The binder covers a patch of helices and loops where lysine and arginine side chains lie among exposed hydrophobic ones. This surface belongs to a putative bacterial transcriptional regulator with C-terminal CBS domains, and the sequence here may be just one domain of it.

Target: MTNSTVQIVNQNIKNYRIANGLTQEKLADLCNISRDYISEIERGKKFPSLKRLFVIAEAMGIEAYKLLM

Starting antibody Fv: VH: EVQLVESGGGLVQPGGSLRLSCAASGFTFSKFFMNWVRQAPGKGLEWVGEISPGTTTPTTHYAESVKGRFTISRDDSKNSLYLQMNSLKTEDTAVYYCARENGDSEYFSNPEDKRDPWGQGTTVTVSS VL: DIVMTQTPLSLSVTPGQPASISCKSSQSVLGLNGYNYLNWVLQKPGQSPQRLIYEASNRDSGVPDRFSGSGSGTDFTLKISRVEAEDVGVYYCMQDLLTYTFGQGTKLEIK

A model of the two together, with the target as the first chain:
Amino acid sequence: MTNSTVQIVNQNIKNYRIANGLTQEKLADLCNISRDYISEIERGKKFPSLKRLFVIAEAMGIEAYKLLM
Amino acid sequence: EVQLVESGGGLVQPGGSLRLSCAASGFTFSKFFMNWVRQAPGKGLEWVGEISPGTTTPTTHYAESVKGRFTISRDDSKNSLYLQMNSLKTEDTAVYYCARENGDSEYFSNPEDKRDPWGQGTTVTVSS
Amino acid sequence: DIVMTQTPLSLSVTPGQPASISCKSSQSVLGLNGYNYLNWVLQKPGQSPQRLIYEASNRDSGVPDRFSGSGSGTDFTLKISRVEAEDVGVYYCMQDLLTYTFGQGTKLEIK
């Protein structure tokens, strides 16, 4: 995965979360992961596994490929 | 302690059906992908399928050998995983294990989330 | 599908001697997050499978330190520094990057 792709995915997670009116805590709750983990993803400190990307996308009601665009 | 206990195995004729259950305890079941794995007598381990953590509609995936005949479901309120097996064949004779997804160090820092993900198994025999 | 190939498929070892098992994957099992999705599972005679190693090199709780895993990407190794009688069984490598696939198994016996 290229560095720019990582930045795109992390920014898209944040953007779609905000567009859905979700706090980091609420998104984390929907994904059954810690809020700290969502925060670290959005700050570019961590990158989710592909399986966890699918969970995050589903929680926001979007197809996972949209996080890659 | 993390525990996975399979049940529902038995003797069934070809073309029959059976439903396996896996009772989970000692971890937050709803956080994890769950898997079914089987082992035919004298053979190696074979993945059967998986089910995602459920937020709305869990996603399932199956090995080609069982696709269309087996259905995985979960009930997070009961901490239970299920395998519905239809149109059974003699080739489906095996010990069936449920297996929890391994904890990803990045997602899960709780030591219990990283413990051994295997159950003890339940035996299915498909025979005339 | 990611094919997992183990060598050897059978090992006969004198107690106290080392053993080494190789596992090669047809595609990288290194995840986007930098972790290798490679596990070593032991099935002792008459028992259910038990995980020994996860993420290529991390021992499960209660696994003796004579077991060690190494490797990255496509090439992985399980080593037992001094084989004991209780180590007999079939060792599987298994990838869990997306779905699961297992190696063929390596049967370890005592000479």

Numbering is sequential along each chain. All structures and outcomes come from computation, and none is measured in an experiment.

## Mutant 1: CDR-H1 and CDR-H2

Q: What do heavy-chain F32Y and T55N do together?

A: The mutant scores below the starting design. Originally, heavy-chain F32 only grazes target R52, and heavy-chain T55 has no stable partner. The mutant cannot be placed reliably on the target, so contacts do not explain the drop.

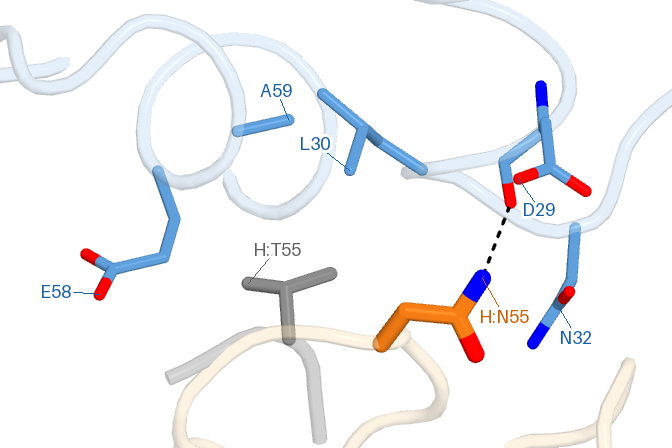
Heavy-chain T55N, with the old side chain gray, the new one orange, and target D29, L30, N32, E58 and A59 blue. Here and below, any dashes link polar atoms that lie close in one sampled model; some don't hold up in repeat predictions, and the text doesn't count them.

## Mutant 2: Glycine and methionine

Q: How about heavy-chain T56G in CDR-H2 with F108M in CDR-H3?

A: This scores level with the start, which is kept. Heavy-chain position 56 makes no lasting contact either way. Methionine gives up the phenylalanine's packing against target R52, and heavy-chain S30 loses its backbone hydrogen bond to target N32, apparently at little cost.

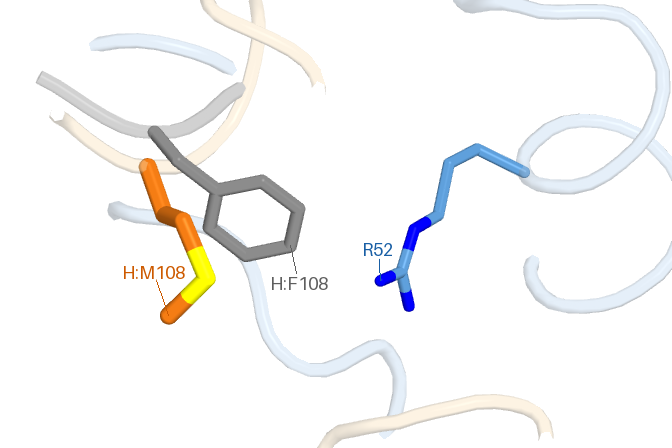
Heavy-chain F108M beside target R52.

## Mutant 3: Glutamate and leucine

Q: What follows from heavy-chain S30E in CDR-H1 with F108L?

A: Predicted binding is about the same, and neither mutation is kept. Glutamate preserves the backbone hydrogen bond to target N32. Leucine, like methionine, loses target R52, suggesting that the ring at heavy-chain 108 contributes little.

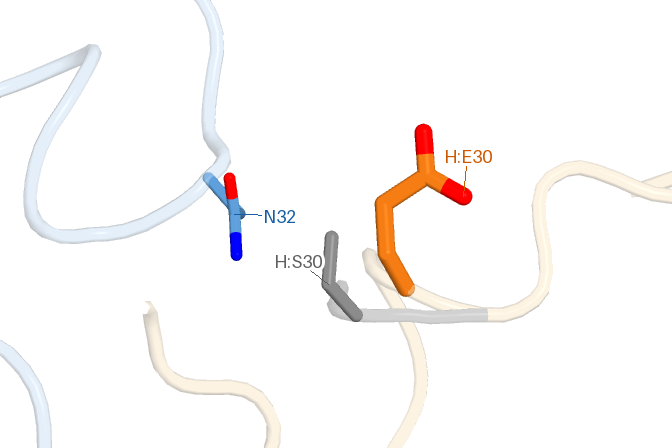
Heavy-chain S30E beside target N32.

## Mutant 4: Neighbouring phenylalanines

Q: How do heavy-chain F32Y and F33Q fare in CDR-H1?

A: They score far below the start. Heavy-chain F33 had rested against target K51 and V55, and the mutant has no trustworthy placement. Polar glutamine may be a poor substitute for a ring against valine and the hydrocarbon stem of lysine, though its effect is not isolated.

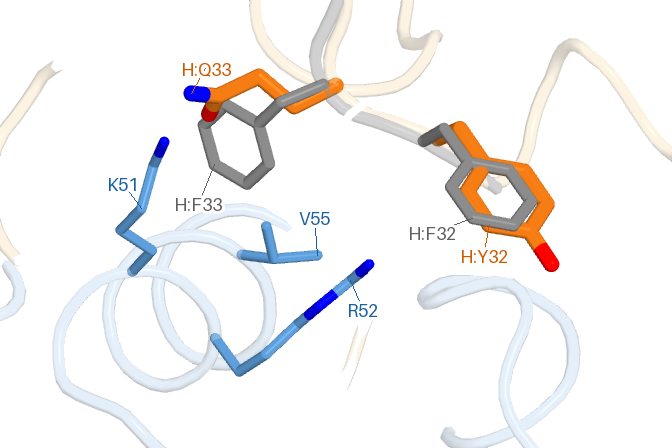
Heavy-chain F32Y and F33Q laid onto the earlier design's pose, with target K51, R52 and V55.

## Mutant 5: Proline and glutamate

Q: What happens with heavy-chain G103P and Y107E, both in CDR-H3?

A: The mutant is predicted to bind better and becomes the best design so far. Proline packs against target K51, where glycine had no steady contact, and may also stiffen the loop. Glutamate keeps the tyrosine's packing with target I33 and Y37, hydrogen-bonds to the backbone of target S34, and replaces packing against target R52 with a salt bridge.

The loop's other contacts change too. Heavy-chain E101 moves its salt bridge from target R52 to K51, heavy-chain D104 gains contacts with target Y37 and the S49 backbone, and heavy-chain F108 leaves target R52. Neither mutation can take the credit alone.

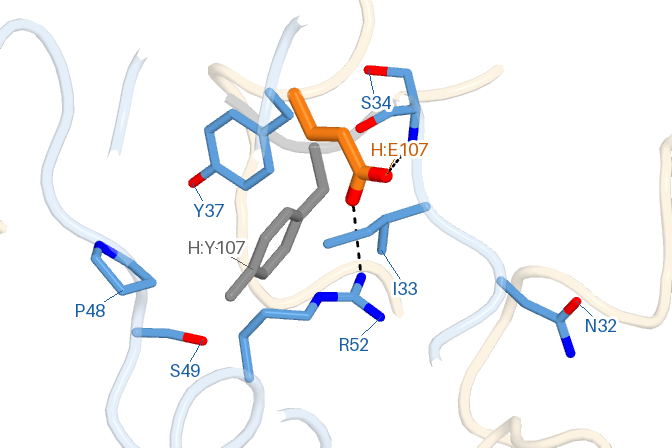
Heavy-chain Y107E among target residues including I33, S34, Y37 and R52.

## Mutant 6: Threonine and histidine

Q: Where does heavy-chain P103T lead when paired with light-chain Y37H in CDR-L1?

A: It scores below mutant 5. Threonine loses the proline's contact with target K51, while histidine, like tyrosine, only brushes target S49. The binder shifts, and heavy-chain D104 loses packing with target Y37 and hydrogen bonds to target S49. New contacts, including a salt bridge from heavy-chain E106 to target K46, seem not to compensate.

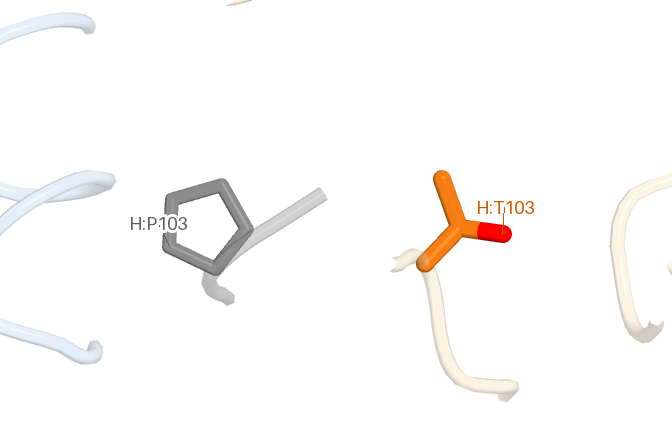
Heavy-chain P103T with the old binder laid onto the new pose and no target residue near enough to draw.

## Mutant 7: Asparagine and aspartate

Q: And heavy-chain T57N in CDR-H2 with E106D in CDR-H3?

A: The result is on a par with mutant 5, which stays. Either residue at heavy-chain 57 just skims target E58. Aspartate retains the backbone hydrogen bond to target K46, packs against it and hydrogen-bonds to target Y37, yet these additions bring no evident gain.

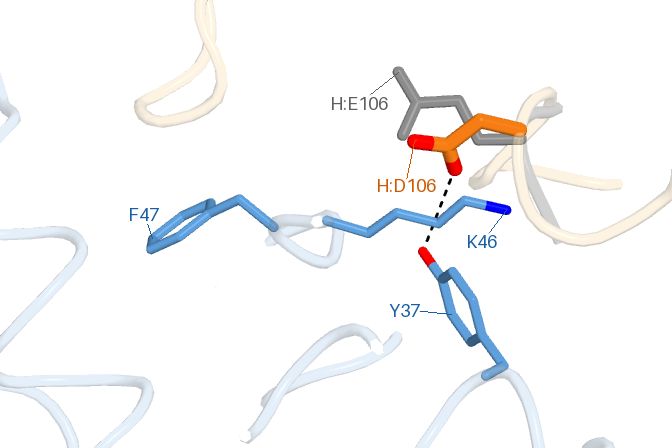
Heavy-chain E106D with target Y37, K46 and F47.

## Mutant 8: Glutamine and tryptophan

Q: What comes of heavy-chain T55Q with light-chain N33W in CDR-L1?

A: Predicted binding is far worse. In the best design so far, heavy-chain T55 lies against target L30 and light-chain N33 against target F47. Both replacements are larger and may crowd these sites, but no dependable model of the complex is available to show it.

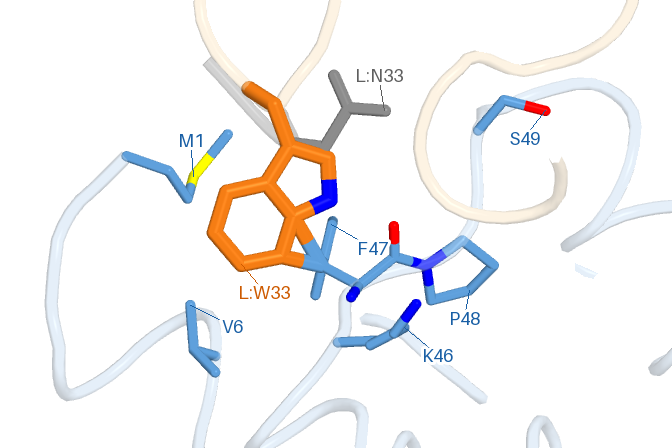
Light-chain N33W with target M1, V6, K46, F47, P48 and S49.

## Mutant 9: Lysine in CDR-H1

Q: What does heavy-chain S30K do alone?

A: It scores above mutant 5 and is carried forward. Lysine packs against target N32 in place of the serine's backbone hydrogen bond. Target R52 gains a hydrogen bond with the backbone of heavy-chain K31 and packing from heavy-chain F33, while losing a salt bridge to heavy-chain D104. The gain belongs to this mutation, perhaps through packing that glutamate at this position did not supply.

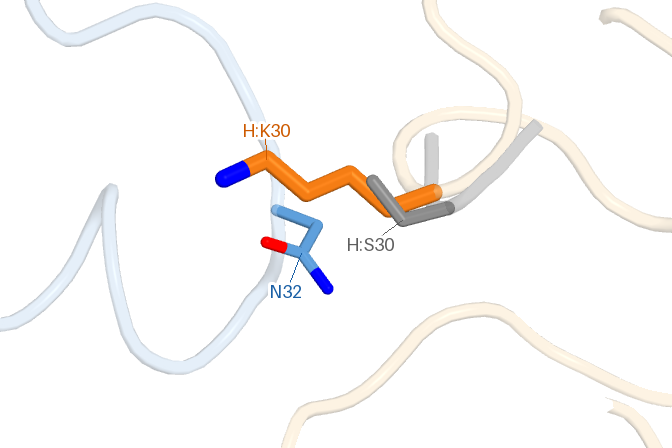
Heavy-chain S30K beside target N32.

## Mutant 10: Proline and phenylalanine

Q: How does the design respond to heavy-chain K30P and D104F?

A: It scores far below mutant 9. Proline trades packing with target N32 for a backbone hydrogen bond. Aspartate had hydrogen-bonded to target Y37 and S49 and leaned on R52, whereas phenylalanine holds none of them. Heavy-chain E107 also loses its salt bridge. Disruption of this polar network is a plausible cause, although proline may contribute.

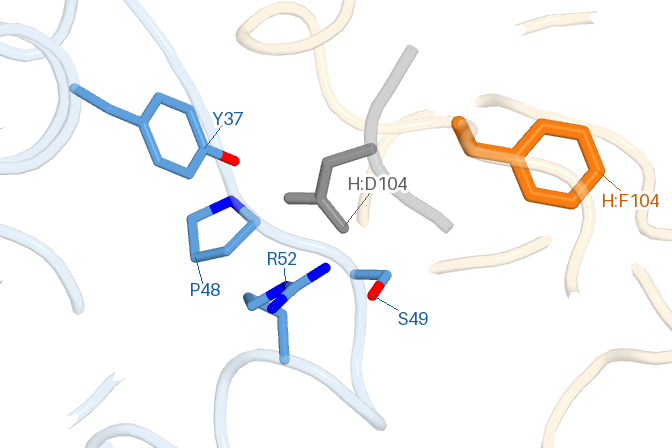
Heavy-chain D104F with target Y37, P48, S49 and R52.

## Mutant 11: Aspartate and leucine

Q: What about heavy-chain F33D with D104L?

A: This mutant is predicted to bind far worse. It removes the ring lying against target K51 and R52, along with the carboxylate bonded to target Y37 and S49. No convincing binding arrangement emerges, and either loss could be responsible.

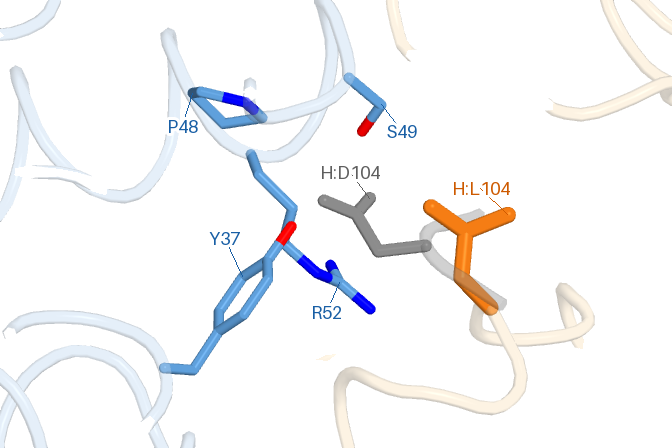
Heavy-chain D104L with target Y37, P48, S49 and R52.

## Mutant 12: A tyrosine in each chain

Q: What results from heavy-chain E107Y with light-chain L32Y in CDR-L1?

A: The pair scores above mutant 9, giving a new best design so far. Leucine had touched target M1 and F47. The light-chain tyrosine instead lies against target T5, V6, V9, P48 and L53 and hydrogen-bonds to the P48 backbone. A ring with a polar tip seems well suited to this mostly hydrophobic patch.

The restored heavy-chain Y107 keeps the contacts with target I33, S34 and Y37. Heavy-chain D104 takes over the salt bridge to target R52 while letting go of target Y37, and heavy-chain E106 and light-chain N33 gain hydrogen bonds to the backbone of target F47. The two mutations' contributions cannot be separated.

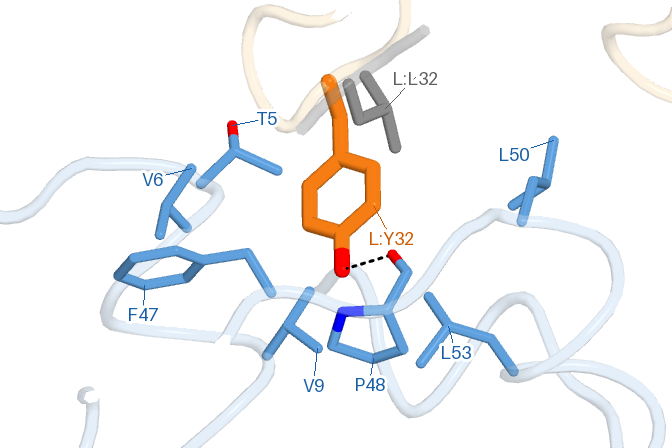
Light-chain L32Y among target T5, V6, V9, F47, P48, L50 and L53.

## Mutant 13: Tryptophan and methionine

Q: How do heavy-chain F33W and Y107M compare?

A: They score far below mutant 12. Tryptophan may be too bulky where phenylalanine met target K51 and V55, and methionine lacks the ring and hydroxyl that tyrosine offered target I33, S34 and Y37. Both explanations are tentative, since the mutant's position on the target is uncertain.

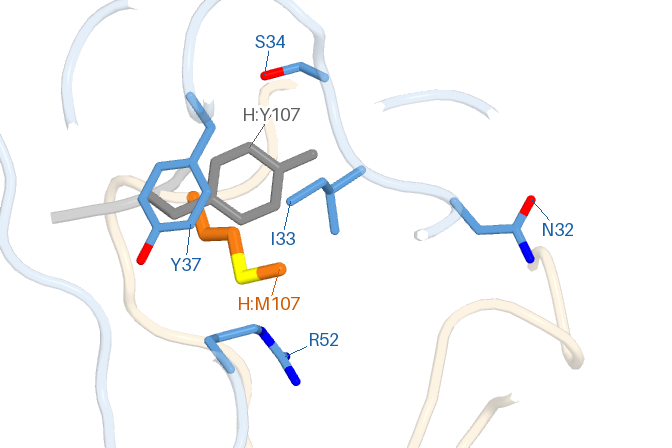
Heavy-chain Y107M with target N32, I33, S34, Y37 and R52.

## Mutant 14: Two acidic positions

Q: What is the effect of heavy-chain D104H with E106D?

A: The mutant falls far below the best design so far. Histidine loses the hydrogen bonds to target S49 and the salt bridge to target R52. The shorter heavy-chain D106 scarcely reaches target K46 and F47, and heavy-chain E101 and P103 stop packing against target K51. Suspicion falls more on D104H, since E106D was tolerated in mutant 7, albeit in a different background.

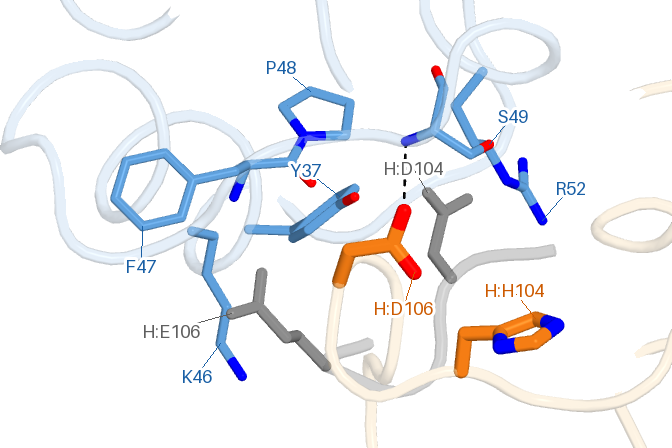
Heavy-chain D104H and E106D with target Y37, K46, F47, P48, S49 and R52.

## Mutant 15: Tryptophan in CDR-H3

Q: What does heavy-chain Y107W do alone?

A: It is predicted to bind far worse than mutant 12. Tryptophan contacts target Y37 and K46 but abandons target I33 and the S34 backbone. Heavy-chain E106 also loses its hold on target K46 and F47, which suggests that the larger ring displaces its neighbour.

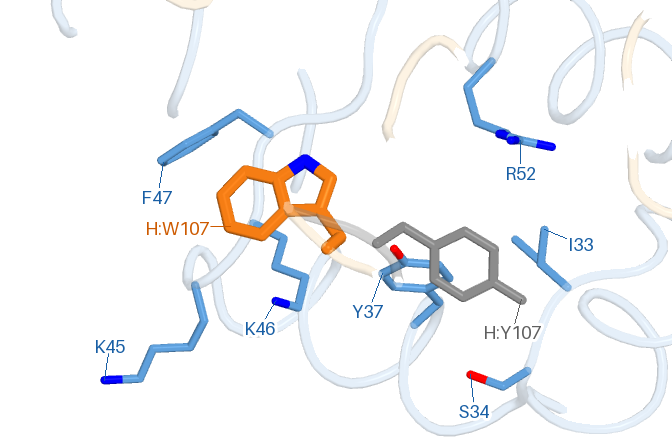
Heavy-chain Y107W among target residues including I33, S34, Y37, K46 and F47.

## What this target wants

Mutant 12 is the best overall and scores far above the start, with a confidently predicted interface. It carries heavy-chain S30K and G103P and light-chain L32Y.

Final design: VH: EVQLVESGGGLVQPGGSLRLSCAASGFTFKKFFMNWVRQAPGKGLEWVGEISPGTTTPTTHYAESVKGRFTISRDDSKNSLYLQMNSLKTEDTAVYYCARENPDSEYFSNPEDKRDPWGQGTTVTVSS VL: DIVMTQTPLSLSVTPGQPASISCKSSQSVLGYNGYNYLNWVLQKPGQSPQRLIYEASNRDSGVPDRFSGSGSGTDFTLKISRVEAEDVGVYYCMQDLLTYTFGQGTKLEIK

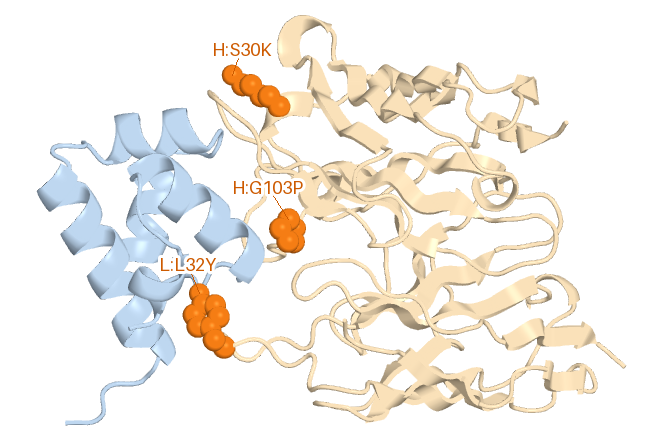
The final complex, with the target pale blue, the binder pale orange and side chains that differ from the start as orange spheres.

The predictions favor acidic side chains facing the target's basic centre: heavy-chain E50 and E101 for target K51, and heavy-chain D104 for target R52 and neighbouring S49. Nonpolar packing accompanies these charges, with heavy-chain F33 and P103 against target K51 and light-chain L98 against target L50 and F54.

Further out, they favor a tyrosine at light-chain 32 for the hydrophobic patch around target V6 and P48, and a lysine at heavy-chain 30 against target N32. Heavy-chain T55 and E106 and light-chain N33 supply hydrogen bonds to the target's backbone. At heavy-chain 107, tyrosine and glutamate both manage to pack against target I33 and Y37 while bonding to the S34 backbone.

The clearest mutation to avoid is heavy-chain Y107W. Every mutant replacing heavy-chain F33 or D104 also scores far lower, as does the one enlarging heavy-chain T55 and light-chain N33, though that evidence comes entirely from paired mutations.